# A nanobody's CDR3 against a Phytophthora SCP domain

The starting design is a 120-residue nanobody that lays its CDR3 loop along the edge of a strand in its target, an SCP domain-containing protein from Phytophthora kernoviae. All structures and outcomes here are computed predictions, not assay measurements.

Target sequence: MLTASAAQGHSNDMATNNIFGHTGSDGSSMSERITAAGYVWQFAAENVAAGQVSVEAVMVSWMNSPGHRDNILNPSATMFGTALAINPGSTYVRYWTQNFASGSTESCS

Starting design: QVQLQESGGGLVQPGGSLRLSCAASGLTLSYYSASWYRQAPGKERELVATTSKRGGSTQYADSVKGRFTISRDNAKNTVSLQMNSLKPEDTAVYYCNLELERLLAYAEYWGQGTQVTVSS

In silico complex, binder last:
């Protein structure tokens, strides 16, 4: 899944480089990362979080946040991916990224 | 469901003018920063103009400063790009872009694009 690949890359970047937010250590935006993963899209969104110890915990946190919940519940999203990266030496240890998109399929048959 | 629809493109002679419009539905434009991008054949998509959420600031690419003006009408949910003194180098597909960031949550929308062709 292309959205899962983009999400994993960003989580890895945050954990490895001890950064937190939507801008990658290379200056990349969410849109650049999703496009670089090969997705053709007209809608994309991203939720990030740090510190939560399980997928259940991070989903609770996102659903209790109006901006994050709006992304999760957005009916335009046809694809999504969630990823985690762990670096015990980093500020928050666990870095979560969730990407959403709508657009063409990842593959053709 | 959110949709962005660009209009106002077309064929124009050098030195002419066009006004592009981006109509947004399914969202409240005042919460979004709005931008126009363009992409010429074989080139990367480039930023042309940006206006902040409430229209308090604008930024322009050096290649269009003084010729293009971005504006927004939050009551009509539209973003416009007035393009004056057009040059052949301005030929491209122009795209409307909306971005919303709320602490650690981010969303971005693109329109389908409208063709602008400047030729004699």
């Amino acid at each position: 899944m292309l959205t899962a690949s983009a999400a994993q890359g960003h989580s890895n970047d945050m954990a490895t480089n001890n950064i937190f937010g939507h801008t990658g250590s290379d200056g990349s935006s969410m849109s650049e990362r999703i496009t670089a993963a090969g997705y053709v899209w007209q809608f994309a969104a991203e939720n990030v979080a740090a510190g939560q110890v399980s997928v259940e915990a991070v989903m609770v946190s996102w659903m209790n946040s109006p901006g994050h919940r709006d992304n999760i519940l957005n009916p335009s999203a046809t694809m999504f991916g969630t990823a985690l990266a762990i670096n015990p030496g980093s500020t928050y240890v666990r870095y979560w990224t969730q990407n959403f998109a709508s657009g063409s399929t990842e593959s053709c048959s | 469901q959110v949709q962005l629809q660009e209009s106002g493109g077309g064929l124009v002679q050098p030195g002419g003018s066009l006004r592009l419009s981006c109509a947004a539905s399914g969202l409240t434009l005042s919460y979004y920063s709005a931008s126009w991008y363009r992409q010429a054949p074989g080139k990367e998509r480039e930023l042309v103009a940006t206006t902040s959420k409430r229209g308090g600031s604008t930024q322009y690419a050096d290649s269009v400063k003084g010729r293009f003006t971005i504006s927004r009408d939050n009551a009509k949910n539209t973003v416009s790009l007035q393009m004056n003194s057009l040059k052949p180098e301005d030929t491209a597909v122009y795209y409307c872009n909306l971005e919303l960031e709320r602490l650690l949550a981010y969303a971005e929308y693109w329109g389908q694009g409208t063709q602008v062709t400047v030729s004699s």

Numbering runs sequentially along each chain, without an antibody scheme. Every residue mentioned above 100 is the binder's, and every one below 100 is the target's.

Binder residues L104, Y106, E108 and framework W110 form backbone hydrogen bonds with the backbones of target V48, E46, A44 and Q42, respectively. E101 to A105 lie near the target's F20–H22 loop and the helix bearing G67, H68 and D70, while Y109 reaches F43 and N74. Each step is compared with the baseline, the best design up to that point.

## The strand edge and its neighboring loop

Problem 1. Y106 rests against target H22 and M30, and its backbone hydrogen-bonds to E46 and N71. What does Y106→T do?

Solution. Predicted binding is essentially unchanged, so the baseline stays. Threonine keeps those contacts and adds packing with E46, and A107 meets A45. However, E101 leaves H22 and R102 loses its salt bridge to D70, so gains and losses may cancel.

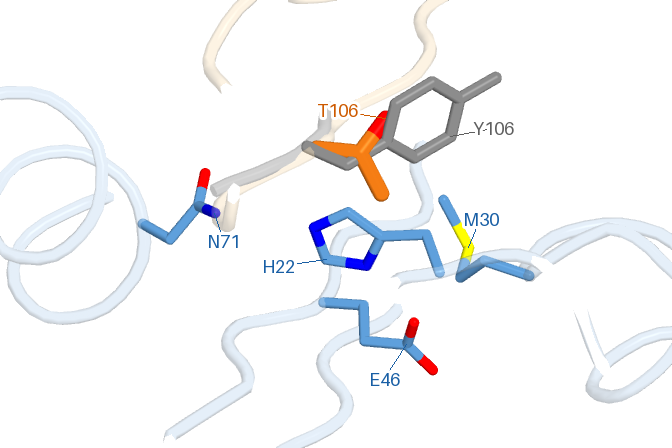
Y106→T beside target H22, M30, E46 and N71, with the old side chain gray, the new one orange and target residues blue. Throughout, dashed lines are the polar contacts of just the one model drawn; a bond that most other predictions lack is treated as absent in the text.

Problem 2. E108 lies against target W41 and pairs with the A44 backbone. How does the shorter acid of E108→D fare?

Solution. Predicted binding is weaker, and the mutation is dropped. The variant cannot be placed reliably, so its contacts are unknown. Aspartate may be too short to cover W41, and it generally suits strands less well.

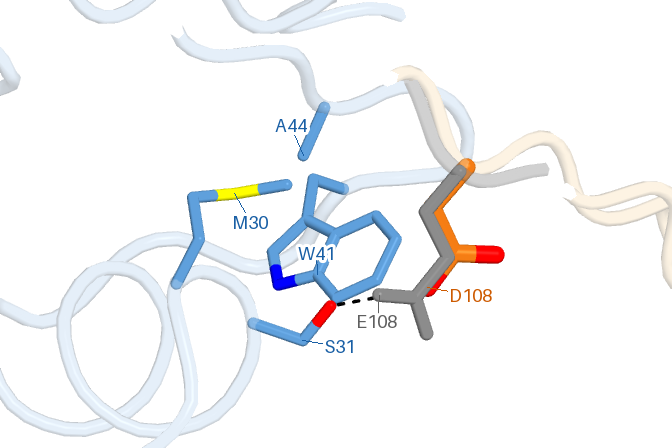
E108→D with target M30, S31, W41 and A44.

Problem 3. L104 touches target F20 and V48, with backbone hydrogen bonds to H22, H68 and V48. What follows from L104→Y?

Solution. The variant is predicted to bind more tightly and becomes the baseline. Tyrosine retains every contact and also reaches G21. Its broad ring plausibly covers more of the surface around F20.

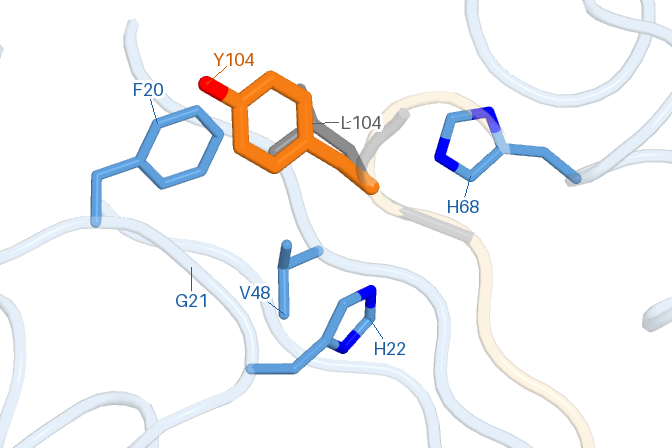
L104→Y among target F20, G21, H22, V48 and H68.

Problem 4. With Y104 in place, Y106 still contacts target H22, M30, E46 and N71. What does Y106→T do here?

Solution. No clear change in binding is predicted, and Y106 stays. T106 gains packing with E46, A107 meets A45, and E108 hydrogen-bonds to S31. Losing the E101–H22 contact and the R102–D70 salt bridge may again offset these gains.

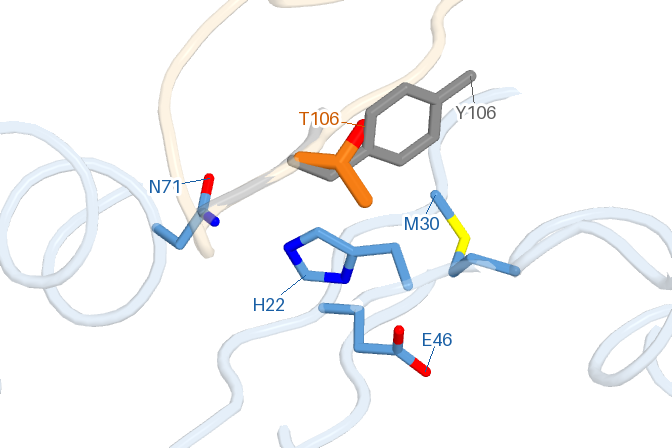
Y106→T with target H22, M30, E46 and N71.

Problem 5. E101 leans on target H22, and Y104 covers F20, G21 and V48. What is the effect of E101→D together with Y104→L?

Solution. The predicted effect is about neutral, and neither mutation is kept. D101 has no stable contact and L104 misses G21, while the L103 backbone gains a hydrogen bond to H22. That bond might compensate for giving up the ring, but the two mutations cannot be judged separately.

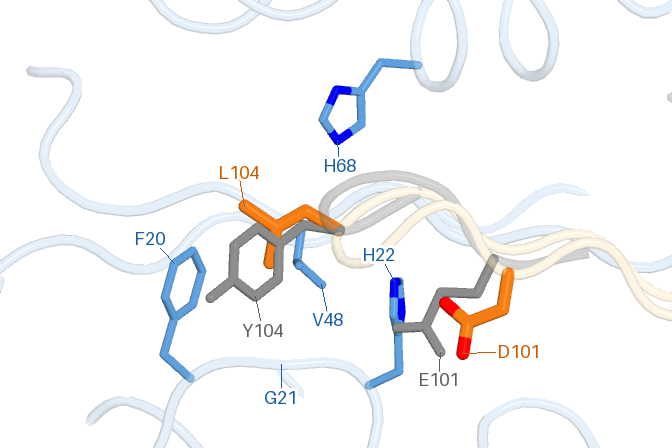
Y104→L and E101→D with target F20, G21, H22, V48 and H68.

Problem 6. L103 engages the target through a backbone hydrogen bond to H68. What happens when L103→G removes its side chain?

Solution. Predicted binding stays about level, leaving the baseline as it is. G103 only grazes H22, and the A105 backbone picks up a bond to H68. The leucine side chain seems to contribute little.

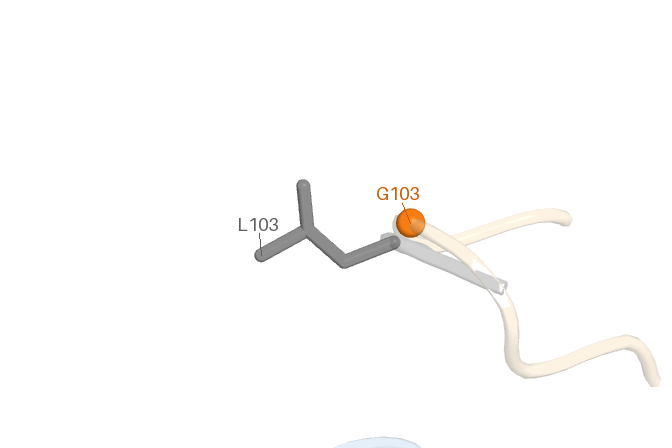
L103→G, with no target residue near enough to be drawn.

## Between the histidines and along the strand

Problem 7. L103 bonds to target H68 through its backbone, while A105 touches G67 and H68 and has a backbone bond to H22. How do L103→P and A105→Y fare together?

Solution. Predicted binding is improved, and both mutations enter the baseline. Y105 keeps alanine's partners, P103 skims G21, H22 and V48, and the R102 backbone bonds to H22. The E101–H22, R102–D70 and Y104–G21 contacts disappear. Proline may stiffen the loop and tyrosine may cover more of the helix, but neither can be credited alone.

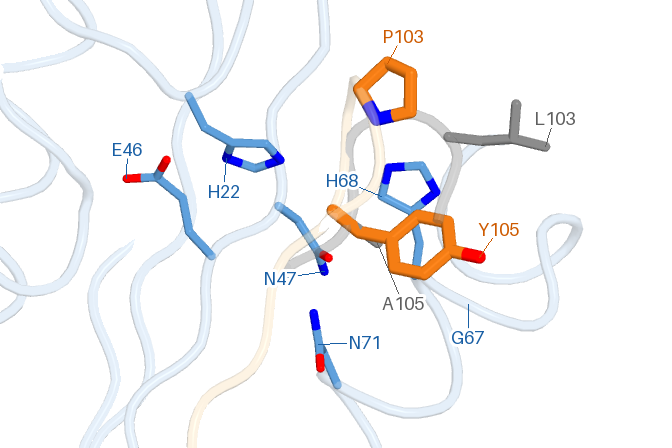
A105→Y and L103→P with target H22, G67, H68 and N71.

Problem 8. Y104 now sits against target F20 and V48, with backbone bonds to V48 and H68. What does Y104→I do?

Solution. This variant is expected to be a weaker binder, so Y104 stays. Isoleucine preserves those contacts and even adds packing with H68, so lost partners do not explain the result. A flat ring may fit here better than a β-branched chain.

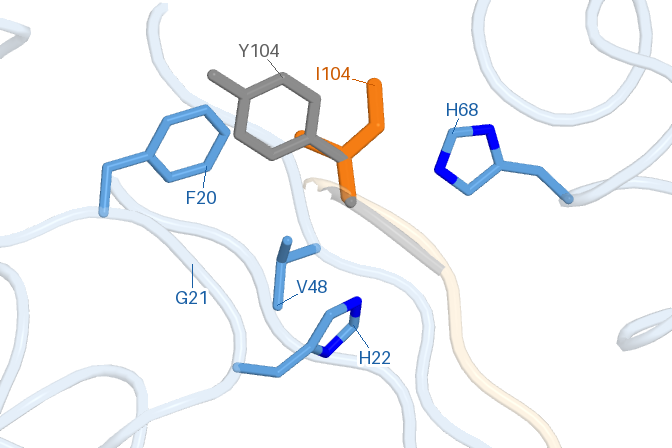
Y104→I with target F20, G21, H22, V48 and H68.

Problem 9. Y105 lies against target G67 and H68, and Y106 against H22 and M30. What comes of Y105→F with Y106→D?

Solution. Predicted binding is much weaker, and the pair is discarded. Both positions keep their partners, leaving the cause unclear. Aspartate's charge near target E46 and the nonpolar M30 is a plausible culprit, though the missing hydroxyl at 105 could also matter.

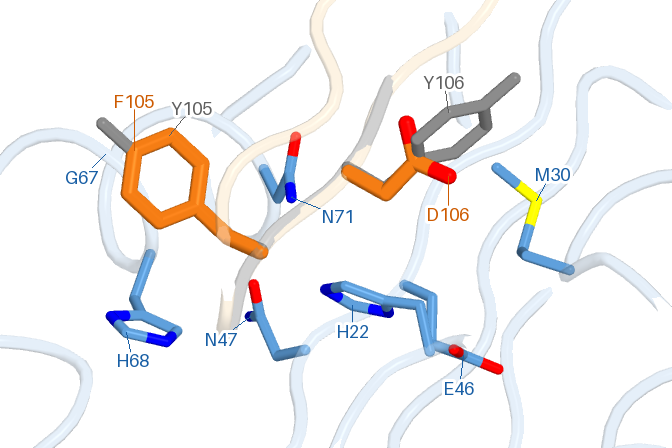
Y106→D and Y105→F with target H22, M30, E46, G67 and H68.

Problem 10. Y109 rests against target F43 and hydrogen-bonds to N74. What is the effect of Y109→F?

Solution. The predicted effect is negative, and tyrosine is retained. Phenylalanine still meets F43 but makes no bond to N74, which suggests that the hydroxyl is useful.

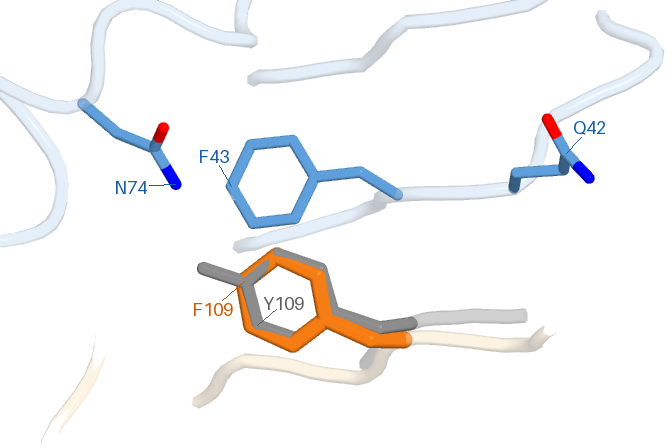
Y109→F beside target Q42, F43 and N74.

Problem 11. The R102 backbone bonds to target H22, while Y106 touches H22 and M30 and bonds to E46 and N71. How do R102→N and Y106→H fare?

Solution. Predicted binding is sharply reduced, and neither is adopted. The same contacts persist, so they offer no explanation. Histidine may be a poor neighbor for M30, but the loss of arginine could equally be responsible.

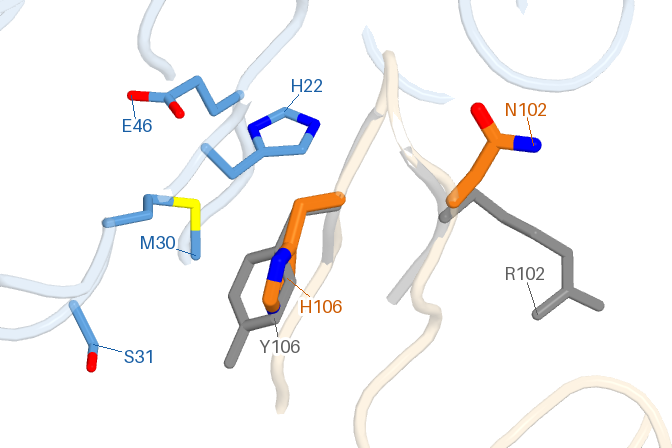
Y106→H and R102→N with target H22, M30, S31 and E46.

Problem 12. In the baseline carrying P103, Y104 and Y105, Y106 has its original contacts with target H22, M30, E46 and N71. What does Y106→T do now?

Solution. Predicted binding is stronger, and T106 joins the baseline. Threonine, a good strand former, again adds packing with E46. The E101 and R102 contacts it cost earlier are already gone, which may be why the gain now shows. A mutation's value can depend on its neighbors.

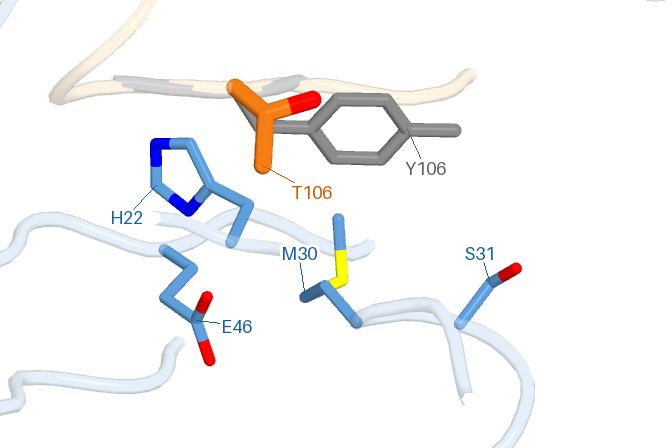
Y106→T with target H22, M30, S31 and E46.

Problem 13. A107 makes only glancing contact with target M30, F43, A44, A45 and N71. What follows from A107→P?

Solution. The variant is predicted to bind far more weakly and is set aside. No dependable bound arrangement emerges. Proline restricts the backbone and may distort the strand pairing on either side.

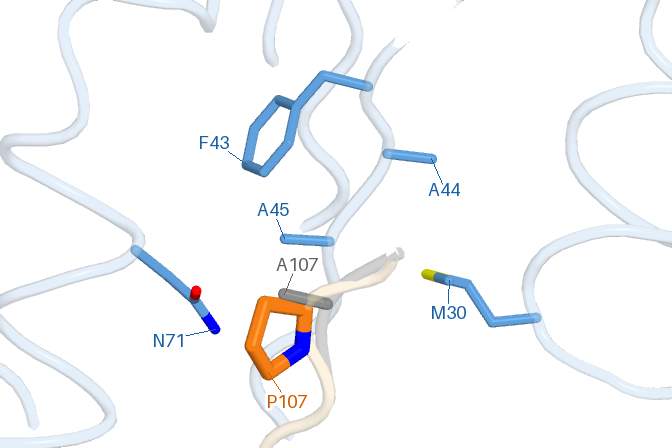
A107→P with target M30, F43, A44, A45 and N71.

## The helix face and its flanks

Problem 14. Y105 covers target G67 and H68, while Y109 contacts F43 and N74. What do Y105→L and Y109→N do together?

Solution. The predicted effect is strongly negative, so both tyrosines stay. The variant's position on the target is uncertain. Removing both rings may strip away too much packing, but this step cannot apportion the loss.

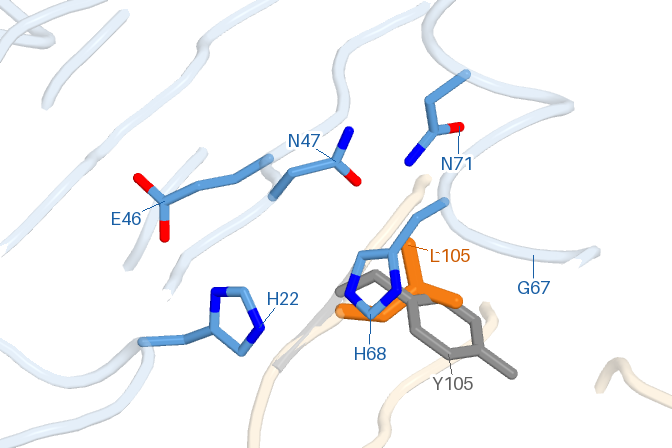
Y105→L with target H22, G67, H68 and N71.

Problem 15. Y105 touches target G67 and H68, and its backbone bonds to H22. How does Y105→L fare alone?

Solution. Predicted binding is again much weaker, and the baseline holds. Leucine keeps the same partners and A107 gains contact with A45, so the contacts do not account for the drop. Glycine leaves a flat patch on a helix, which a ring may cover better.

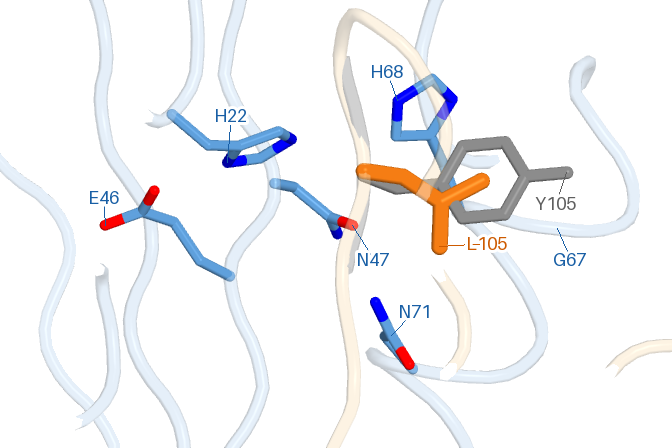
Y105→L on its own, with target H22, G67, H68 and N71.

Problem 16. At the same site against target G67 and H68, what does Y105→V do?

Solution. Predicted binding is reduced, and valine is not kept. It touches H68 but loses G67, while Y104 meets G21, A107 meets A45, and the T106 backbone bonds to H22. These additions may explain why it costs less than leucine, though neither aliphatic residue matches tyrosine.

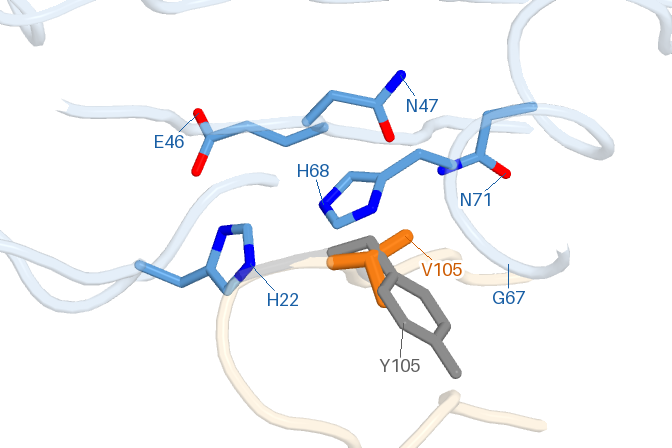
Y105→V with target H22, G67, H68 and N71.

Problem 17. Y109 offers a ring to target F43 and a hydrogen bond to N74. What is the effect of Y109→D?

Solution. The variant is expected to be a far weaker binder and is dropped. Its placement is too uncertain to read contacts from. A short, charged side chain probably supplies neither the packing nor the reach of tyrosine.

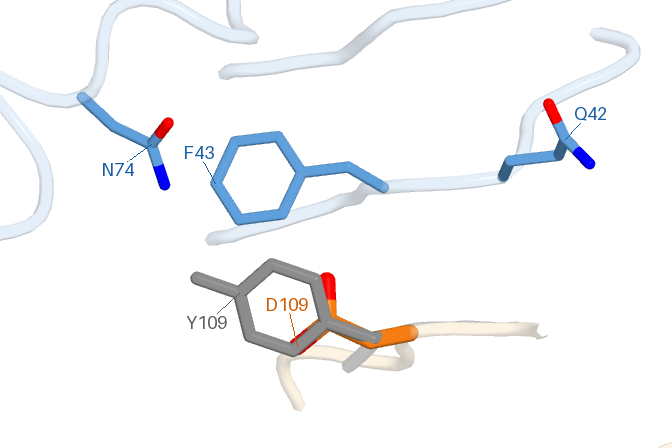
Y109→D, overlaid on the baseline's pose, with target Q42, F43 and N74.

Problem 18. A107 lightly brushes target M30, F43, A44, A45 and N71. What happens with A107→R?

Solution. Predicted binding is improved, and R107 enters the baseline. Arginine lies along F43 and A45, hydrogen-bonds to N71 and the G67 backbone, and forms a salt bridge with D70, although E108 loses a bond to S31. Its long stem and charged tip appear to suit a site that runs from nonpolar strand to acidic helix.

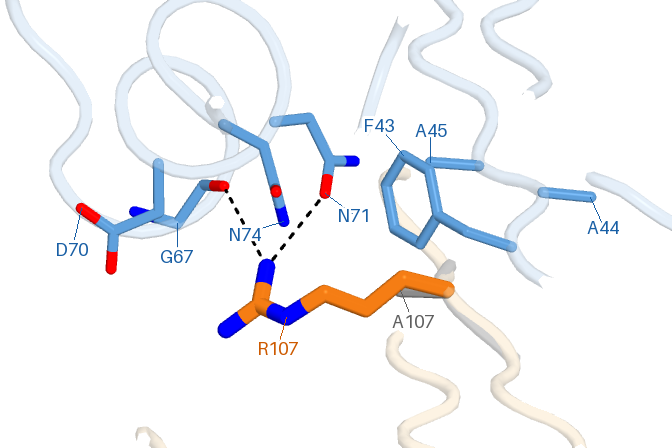
A107→R with target F43, A45, G67, D70 and N71.

Problem 19. E101 now only skirts target H22. What does E101→D do alone?

Solution. Predicted binding is about the same, so E101 stays. Aspartate is just as marginal a neighbor of H22, suggesting that the acid's length matters little here.

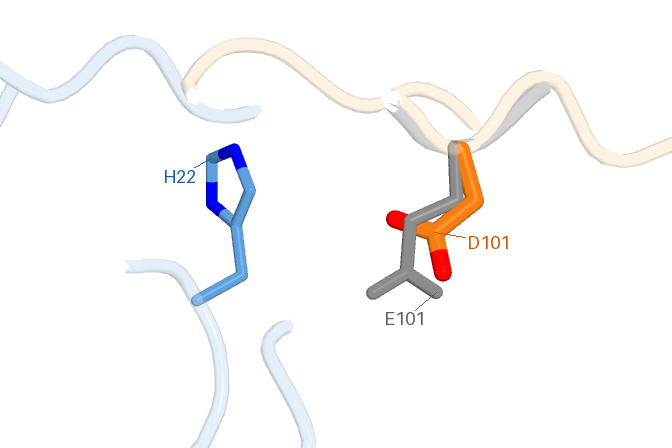
E101→D near target H22.

## The whole interface

The best design is the baseline from step 18, carrying L103→P, L104→Y, A105→Y, Y106→T and A107→R. It is predicted to bind far more tightly than the start, with a confidently modelled interface.

Final design: QVQLQESGGGLVQPGGSLRLSCAASGLTLSYYSASWYRQAPGKERELVATTSKRGGSTQYADSVKGRFTISRDNAKNTVSLQMNSLKPEDTAVYYCNLELERPYYTREYWGQGTQVTVSS

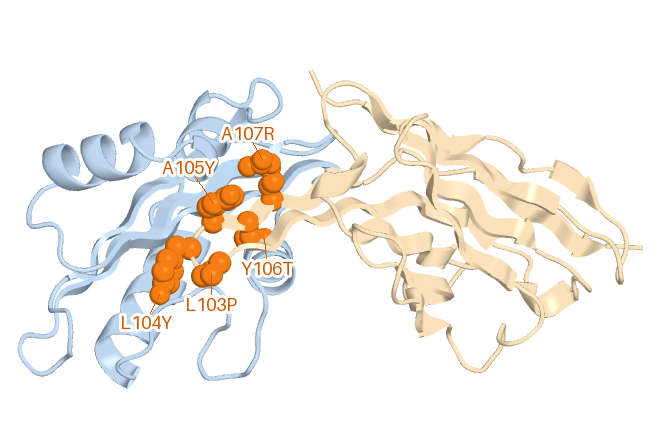
The final complex, with the target pale blue, the binder pale orange and the side chains that differ from the start as orange spheres.

The predictions favor a binder that pairs its backbone with the target's Q42–V48 strand through positions 104, 106, 108 and 110, with further backbone bonds to H22, H68 and N71. Framework W110 adds packing against W41 and Q112 bonds to Q42, though neither is varied here.

Among side chains, they favor tyrosine at 104 against F20 and V48, tyrosine at 105 over G67 and H68, and threonine at 106 beside M30 and E46 once P103 and Y105 are present. Position 107 benefits from a long, positive side chain that reaches D70 and N71. Position 108 prefers glutamate against W41, and 109 wants both a ring for F43 and a hydroxyl for N74. Positions 101 and 103 appear more forgiving.

The predictions argue against isoleucine at 104, leucine or valine at 105, proline at 107, aspartate at 108 or 109, and phenylalanine at 109. Aspartate and histidine at 106 are also suspect, although each is tested only alongside another mutation.